# Editing an antibody against a FeoA-like protein

The target is a ferrous iron transporter FeoA-like domain-containing protein from Thermococci, possibly just one domain of it.

Target sequence: MLKLSDFIPLTMLREGETGVVVDIQSGVNARGKLLSMGITPGVRVRMIKSRKPGPVIIGIGSSKIALGWGIASKIIVRRE

Starting antibody Fv: VH: EVQLQQSGAELVRAGSSVKMSCKASGYTSTNNIANWVKQRPGQGLEWIGYIDTKKGETKYNEKFKGKTTLTVDKSSSTAYMQLRSLTSEDSAVYFCARPRRPQLRALFTYWGQGTTLTVSS VL: DIQMTQTTSSLSASLGDRVTISCRASQDIDGHLNWYQQKPDGTVKLLIYYAAILNSGVPSRFSGSGSGTDYSLTISNLEQEDIATYFCQQVYDVPATFGGGTKLEIK

Folding the sequences together gives this model.
């Protein structure tokens, strides 16, 4: 089966899955806030807790970050 | 503002070939994906394939692989679709569509206005 | 190929109504579902991507939902400008197939 793309919104990672950030589809202010949290293209993220709809908790290295669903859905990752 | 401008309507004889174009403007980068979509009345929309406008790499819907050739002129940000051995089944409106970025190739974010092709017997 | 079915080909509703348009995939597509609006003049716009994410500039009265094989587009507070044909598209597997469309008319 040939997938069109492995690039999905962060909110579609299942708990325990990882992805690498490839794009952030939000405005300048939200993108800057995410950058200050260490969320930028090239960063590996791990899905720790996911509620649909609802906030998600992701891991970057040893840090845990909570993101609202709206913001998280605009972060595009390549599923690993 | 991203805009996709497609070439004008075509009236061609069965058995001949046609080449239509889709020119992009408003992108900050020429590196992108151009999708092509066919719309016949009563048949809905069919994805034909895409071309990577930087590398020239293509992916075709197998249904269209012998019918279509996708090419690109990188210098003008223009994608082309050639249809060969035209029949009445090829009469349709053809759209180009592109994502905001090549990594988002599953998202047909921007659409051209469509090119109407009429094949006469 | 993954077949996408929109069983309702035409739908009539009144201004201000809530309308739901359904789309079913022949297999699980894991939320890889886009919605498009095609106006009567032929122009096409992306409304919703990945089942539920609203594209930039699309009014909040549009929403999408669903998972697995069953998906829907909901338009609340229907307006005159919503006269259009609505297509779903799966982007899970190549070829990226479209539903047959649902034409929305206002009484």
């Amino acid at each position: 089966m040939l997938k069109l793309s492995d690039f999905i919104p962060l909110t579609m990672l299942r708990e325990g899955e990882t992805g690498v950030v490839v794009d952030i589809q939000s405005g300048v202010n939200a993108r800057g806030k995410l950058l200050s949290m260490g969320i930028t293209p090239g960063v590996r993220v791990r899905m720790i807790k996911s509620r649909k709809p609802g906030p998600v908790i992701i891991g970057i290295g040893s840090s845990k970050i909570a993101l609202g669903w709206g913001i998280a859905s605009k972060i595009i990752v390549r599923r690993e | 503002e991203v805009q996709l401008q497609q070439s004008g309507a075509e009236l061609v004889r069965a058995g001949s070939s046609v080449k239509m174009s889709c020119k992009a403007s408003g992108y900050t980068s020429t590196n992108n994906i151009a999708n092509w979509v066919k719309q016949r009345p009563g048949q809905g929309l069919e994805w034909i394939g895409y071309i990577d406008t930087k590398k020239g790499e293509t992916k075709y819907n197998e249904k269209f692989k012998g019918k279509t050739t996708l090419t690109v002129d990188k210098s003008s940000s223009t994608a082309y679709m050639q249809l060969r051995s035209l029949t009445s089944e090829d009469s349709a409106v053809y759209f180009c569509a592109r994502p905001r970025r090549p990594q988002l190739r599953a998202l047909f974010t921007y659409w051209g206005q469509g090119t109407t092709l009429t094949v006469s017997s | 190929d993954i077949q996408m079915t929109q069983t309702t080909s035409s739908l009539s509703a009144s201004l201000g109504d809530r309308v739901t348009i359904s789309c079913r995939a022949s297999q699980d597509i894991d939320g890889h579902l886009n919605w498009y609006q095609q106006k009567p003049d032929g122009t096409v716009k992306l409304l919703i991507y990945y089942a539920a994410i609203l594209n930039s500039g699309v009014p909040s009265r549009f929403s999408g939902s669903g998972s697995g094989t069953d998906y829907s587009l909901t338009i609340s507070n229907l307006e005159q400008e919503d006269i259009a044909t609505y297509f779903c598209q799966q982007v899970y597997d190549v070829p990226a197939t479209f539903g047959g469309g649902t034409k929305l008319e206002i009484k």

The target's site spans strands (F7, I8, P9, V22, D23, I24, I76, R79), helices (L4, S5, M12, R31, S73, K74) and loops (L2, Q25). Numbering is sequential along each chain, with antibody residues marked VH or VL.

All structures and binding effects here come from computation, not measurement. Each variant is built on and compared with the incumbent, the best design so far.

## VH R100K, VH L104F and VL Y92V

What happens when three interface residues change together? VH R100 lies near the like-charged target R31, VH L104 rests on target Q25 and I76, and VL Y92 touches target M1 and hydrogen-bonds to K3.

The variant ranks far worse. It has no reliable pose, and no edit can be singled out.

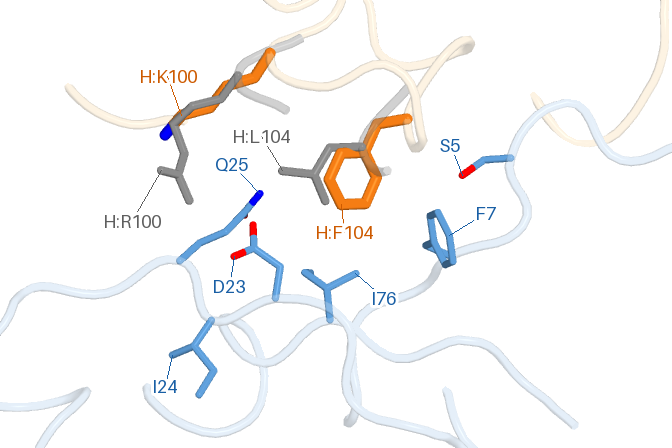
VH L104F and R100K near target F7, D23, Q25 and I76, with old side chains gray, new ones orange and target residues blue. Throughout, dashed lines are the polar contacts of just the one model drawn; the text counts only contacts that most of the models share.

## VH R101E

What does reversing a charge do? VH R101 forms a salt bridge with target D23 but also sits near target R31.

This ranks worse, and its placement is uncertain. Glutamate probably turns attraction to D23 into repulsion.

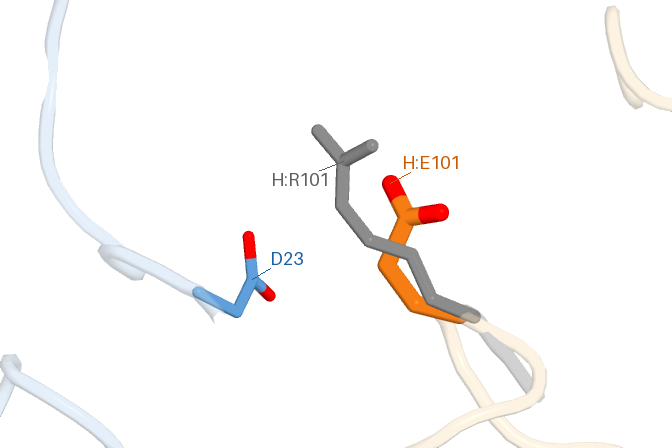
VH R101E beside target D23, with the variant overlaid on the earlier pose.

## VL D30S

Can serine stand in for VL D30, which forms salt bridges with target R14 and R79?

The design ranks worse, with no dependable pose. A neutral serine cannot balance those arginines, which likely explains the loss.

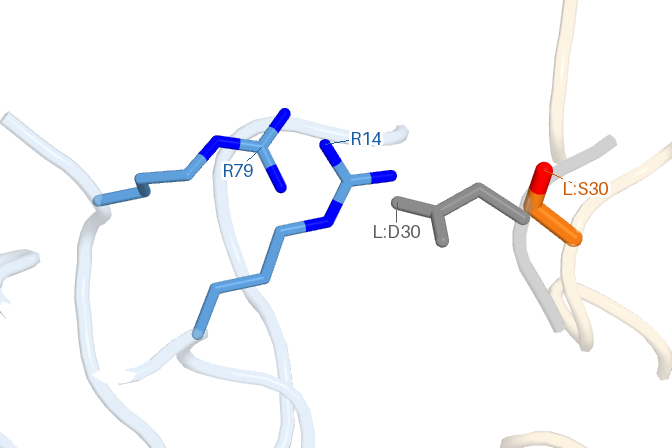
VL D30S with target R14 and R79.

## VL Y50I and VL V91I

How do two isoleucines fare? VL Y50 hydrogen-bonds to the target F7 backbone and covers I8, P9 and M12, while VL V91 meets target L4.

The pair ranks far worse and cannot be placed with confidence. Losing tyrosine's ring and hydroxyl is a plausible cause, though the edits are not separated.

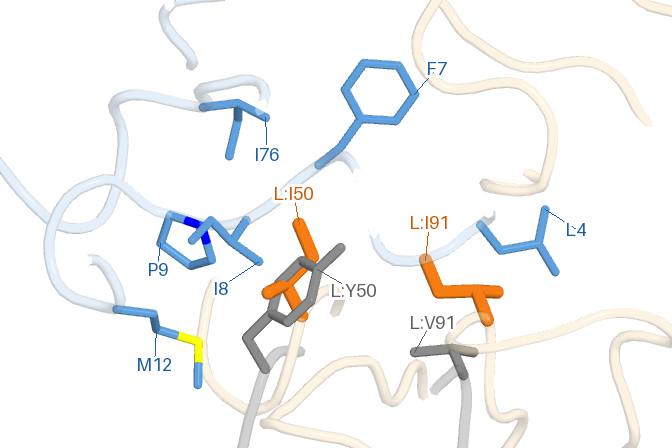
VL Y50I and V91I near target L4, F7, I8, P9 and M12.

## VH L104I and VL D93A

What comes of reshaping one side chain and trimming another? VH L104 contacts target Q25 and I76; VL D93 touches target M1 and hydrogen-bonds to the L2 backbone.

The variant ranks about the same, so the incumbent stays. Isoleucine meets target D23 and I76, and alanine keeps only M1. VH K59 now reaches target L2, and VL Y92 gains a backbone hydrogen bond with target L4. Gains and losses may cancel.

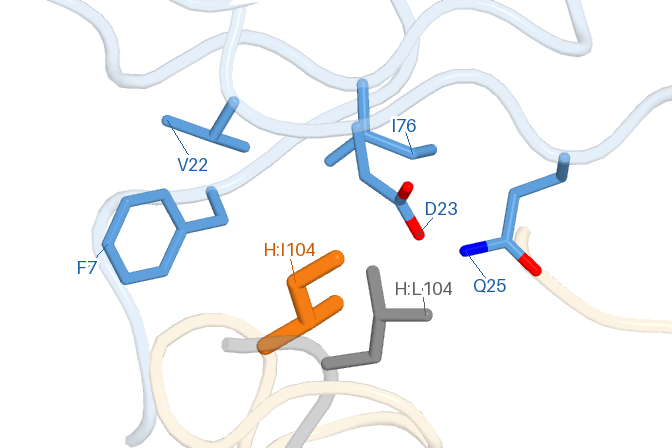
VH L104I among target F7, V22, D23, Q25 and I76.

## VL D93Q

And if VL D93, with its contacts to target M1 and L2, becomes glutamine?

This ranks better and becomes the incumbent. Glutamine only grazes target M1 through L4, while VL Y92 gains the backbone bond to L4. That bond also appeared with alanine, so it may be only part of the explanation.

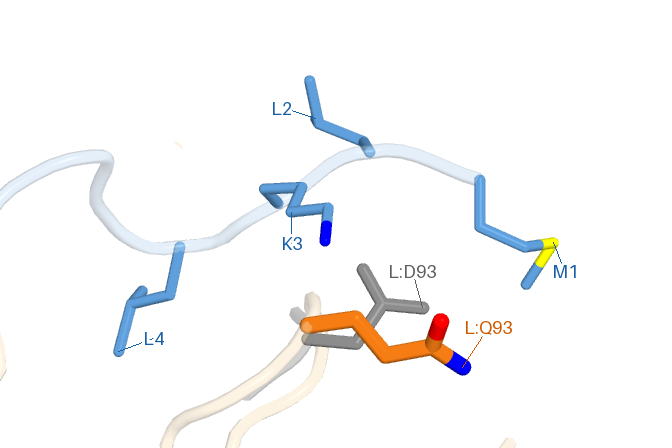
VL D93Q alongside target M1, L2, K3 and L4.

## VH Q103E and VL G31I

What does adding charge at one position and bulk at another do? VH Q103 lies against target F7 and V22, and VL G31 scarcely reaches target M12.

Together they rank far worse. Glutamate keeps both contacts and isoleucine settles on M12, but VL D30 loses its bridge to target R14, VL A52 leaves target W69, and VH R100 approaches target R31. These indirect changes may outweigh the added packing.

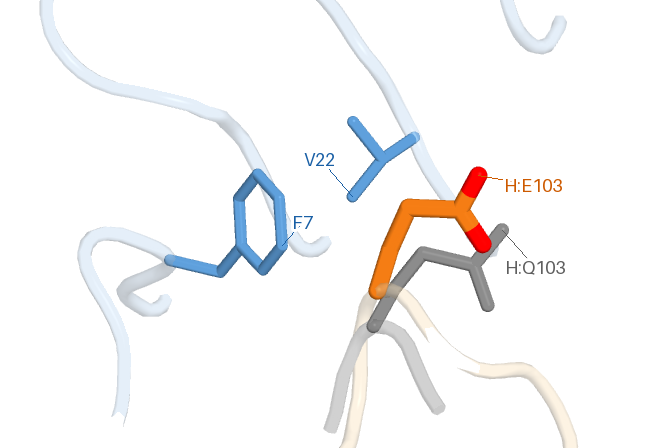
VH Q103E against target F7 and V22.

## VL Y49Q

Does glutamine suit the framework position of VL Y49, which only brushes target Q25 and K74?

The variant ranks worse. Glutamine hydrogen-bonds to Q25, but VL Y50 loses contact with target I8, and VL Y92 loses its backbone bond to target L4. The ring may help position other residues.

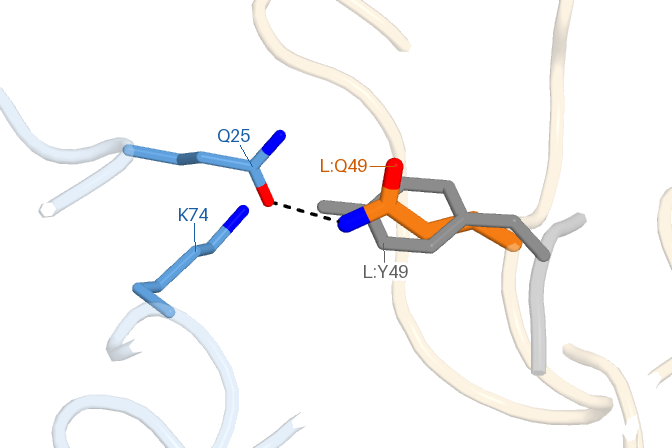
VL Y49Q near target Q25 and K74.

## VH Q103E, VL G31I and VL V91L

What if the earlier pair is joined by V91L? In the incumbent, VH Q103 contacts target F7 and V22, VL G31 skims target M12, and VL V91 rests on target L4.

The trio ranks better, and all three edits are kept. The pose shifts: glutamate also reaches target L2, isoleucine contacts M12, and VH R100 meets target Q25 and hydrogen-bonds to the I24 backbone, though it nears R31. The salt bridges from VH R101 to target D23 and VL D30 to target R14 disappear, as does VH L104's contact with Q25.

Only V91L separates this variant from the earlier pair, so it makes the difference in this setting. Since the leucine hardly meets L4, it may act by repositioning the loops.

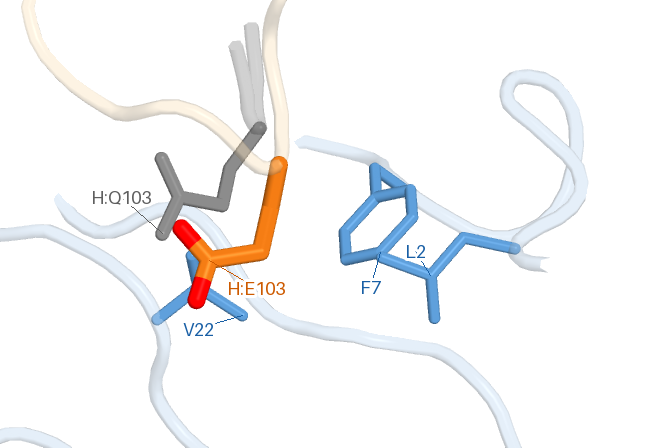
VH Q103E with target L2, F7 and V22.

## VL V94L

What does a longer side chain do at VL V94, now only in light contact with target L4?

It ranks better, giving a new incumbent. Leucine sits against L4, and VH R105 gains contact there too. The extra reach probably covers this hydrophobic residue more fully.

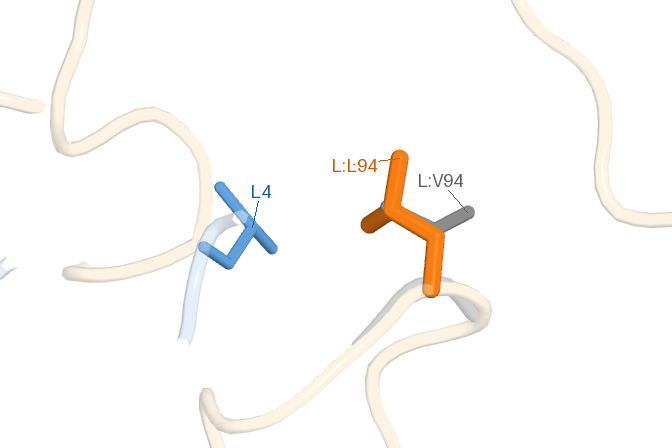
VL V94L beside target L4.

## VL I31Y

How does tyrosine compare with VL I31, which rests on target M12?

Tyrosine ranks worse. It still meets M12, so the contacts do not explain the drop; a compact aliphatic group may simply fit more comfortably.

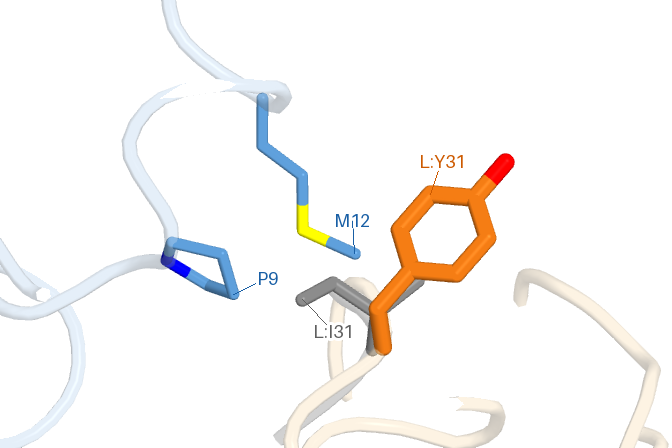
VL I31Y near target P9 and M12.

## VH R100K, VH R101Q and VL L91N

What follows from replacing both arginines and the leucine? VH R100 now forms a salt bridge with target D23, bonds to the I24 backbone, and lies by Q25 and R31. VH R101 touches target D23 and bonds to the V22 backbone, while VL L91 grazes target L4.

The result ranks far worse. In a shifted pose, lysine has no lasting contact, glutamine moves to target Q25 and I76, and asparagine still only grazes L4. VL L94 gains target L2, but VH R105 leaves L4 and VL H32 loses its bonds to the target S5 and F7 backbone. Losing R100's network could matter, though any of the edits may contribute.

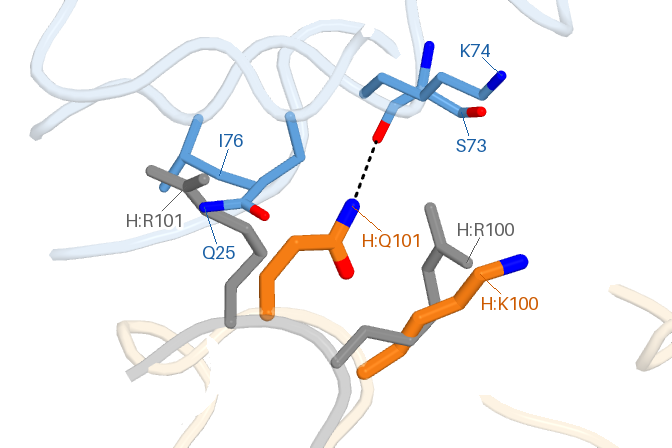
VH R101Q and R100K near target Q25, S73, K74 and I76, with the old binder overlaid on the new pose.

## VH L104N

Can a polar residue of similar size replace VH L104, which sits on target F7 and I76?

The design ranks far worse. Asparagine makes only faint contact with F7, Q25 and I76, and its amide is probably a poor match for this greasy patch.

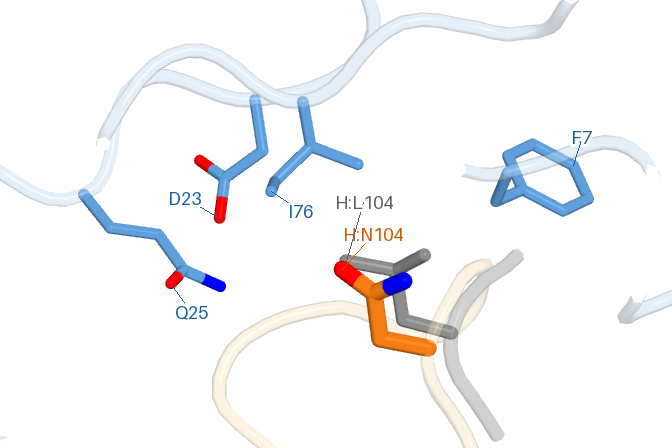
VH L104N among target F7, D23, Q25 and I76.

## VH R101V and VL N55Q

How do a smaller residue in VH and a longer one in VL combine? VH R101 touches target D23 and bonds to the V22 backbone; VL N55 has no consistent target contact.

The pair ranks better and takes over as incumbent. Valine keeps the D23 contact without the V22 bond, and glutamine brushes target Q25. VH R100 loses its contact with Q25, and VL Y49 its hydrogen bond there. The contacts show no clear gain, and neither edit can take the credit alone.

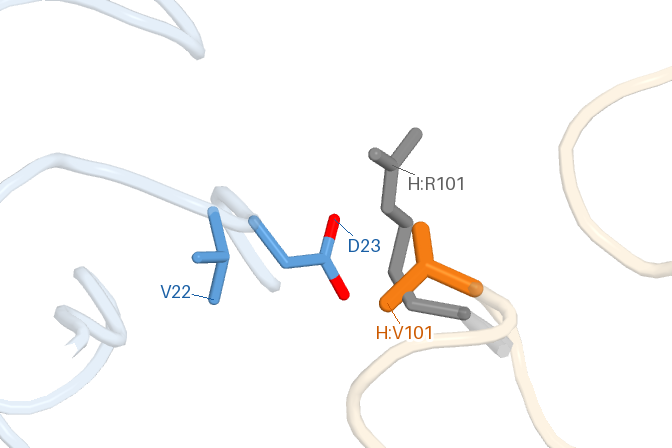
VH R101V beside target V22 and D23.

## VL Y49F

What is the hydroxyl worth on VL Y49, which lies against target Q25?

Without it the variant ranks about level, and tyrosine stays. Phenylalanine keeps the contact. Taken with the earlier glutamine variant, this suggests that the ring matters more than hydrogen bonding.

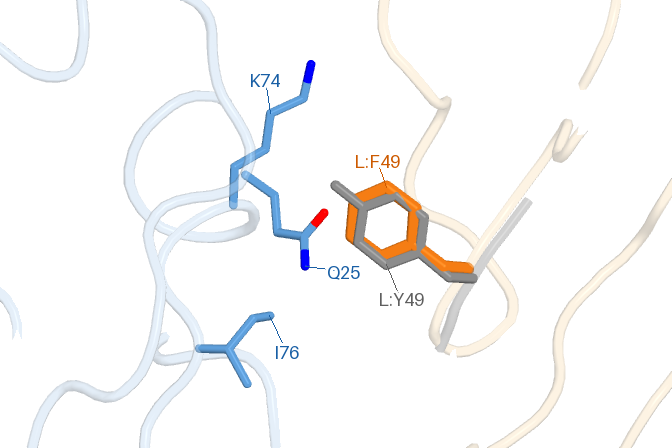
VL Y49F near target Q25, K74 and I76.

## The best design

The last incumbent ranks far better than the start and has a confidently predicted interface. It carries VH R101V and Q103E, plus VL G31I, N55Q, V91L, D93Q and V94L.

Its sequence: VH: EVQLQQSGAELVRAGSSVKMSCKASGYTSTNNIANWVKQRPGQGLEWIGYIDTKKGETKYNEKFKGKTTLTVDKSSSTAYMQLRSLTSEDSAVYFCARPRVPELRALFTYWGQGTTLTVSS VL: DIQMTQTTSSLSASLGDRVTISCRASQDIDIHLNWYQQKPDGTVKLLIYYAAILQSGVPSRFSGSGSGTDYSLTISNLEQEDIATYFCQQLYQLPATFGGGTKLEIK

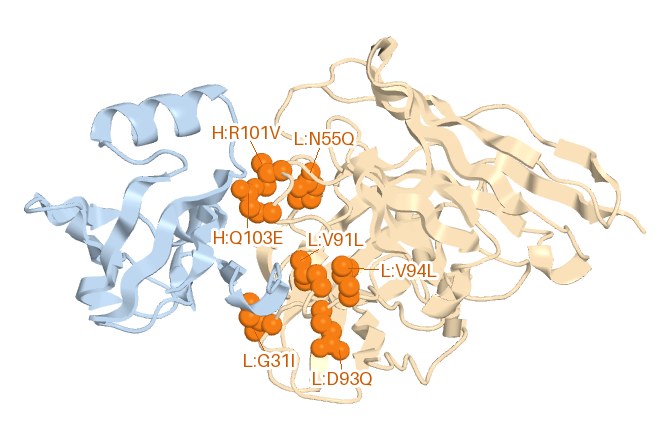
The whole complex, with the target pale blue, the binder pale orange and side chains that differ from the start as orange spheres.

## What does this target want from a binder?

The predictions favor aliphatic side chains on its hydrophobic patches: leucine at VH 104 against target F7 and I76, leucine at VL 94 against L4, and isoleucine at VL 31 against P9 and M12. That isoleucine and VH E103 are favored in the company of VL L91. A ring suits VL 49, and glutamine suits VL 93.

The modelled polar anchors are VH R100 with target D23 and I24, VL D30 with target R79, and VL H32, Y50 and Y92 with the target backbone at S5 and F7. Of these, only D30 is tested alone. In the shifted pose, VH 101 needs no positive charge.

The predictions argue against asparagine at VH 104, tyrosine at VL 31, glutamine at VL 49, removing the charge at VL 30 and, at least in the starting pose, an acid at VH 101 facing target D23.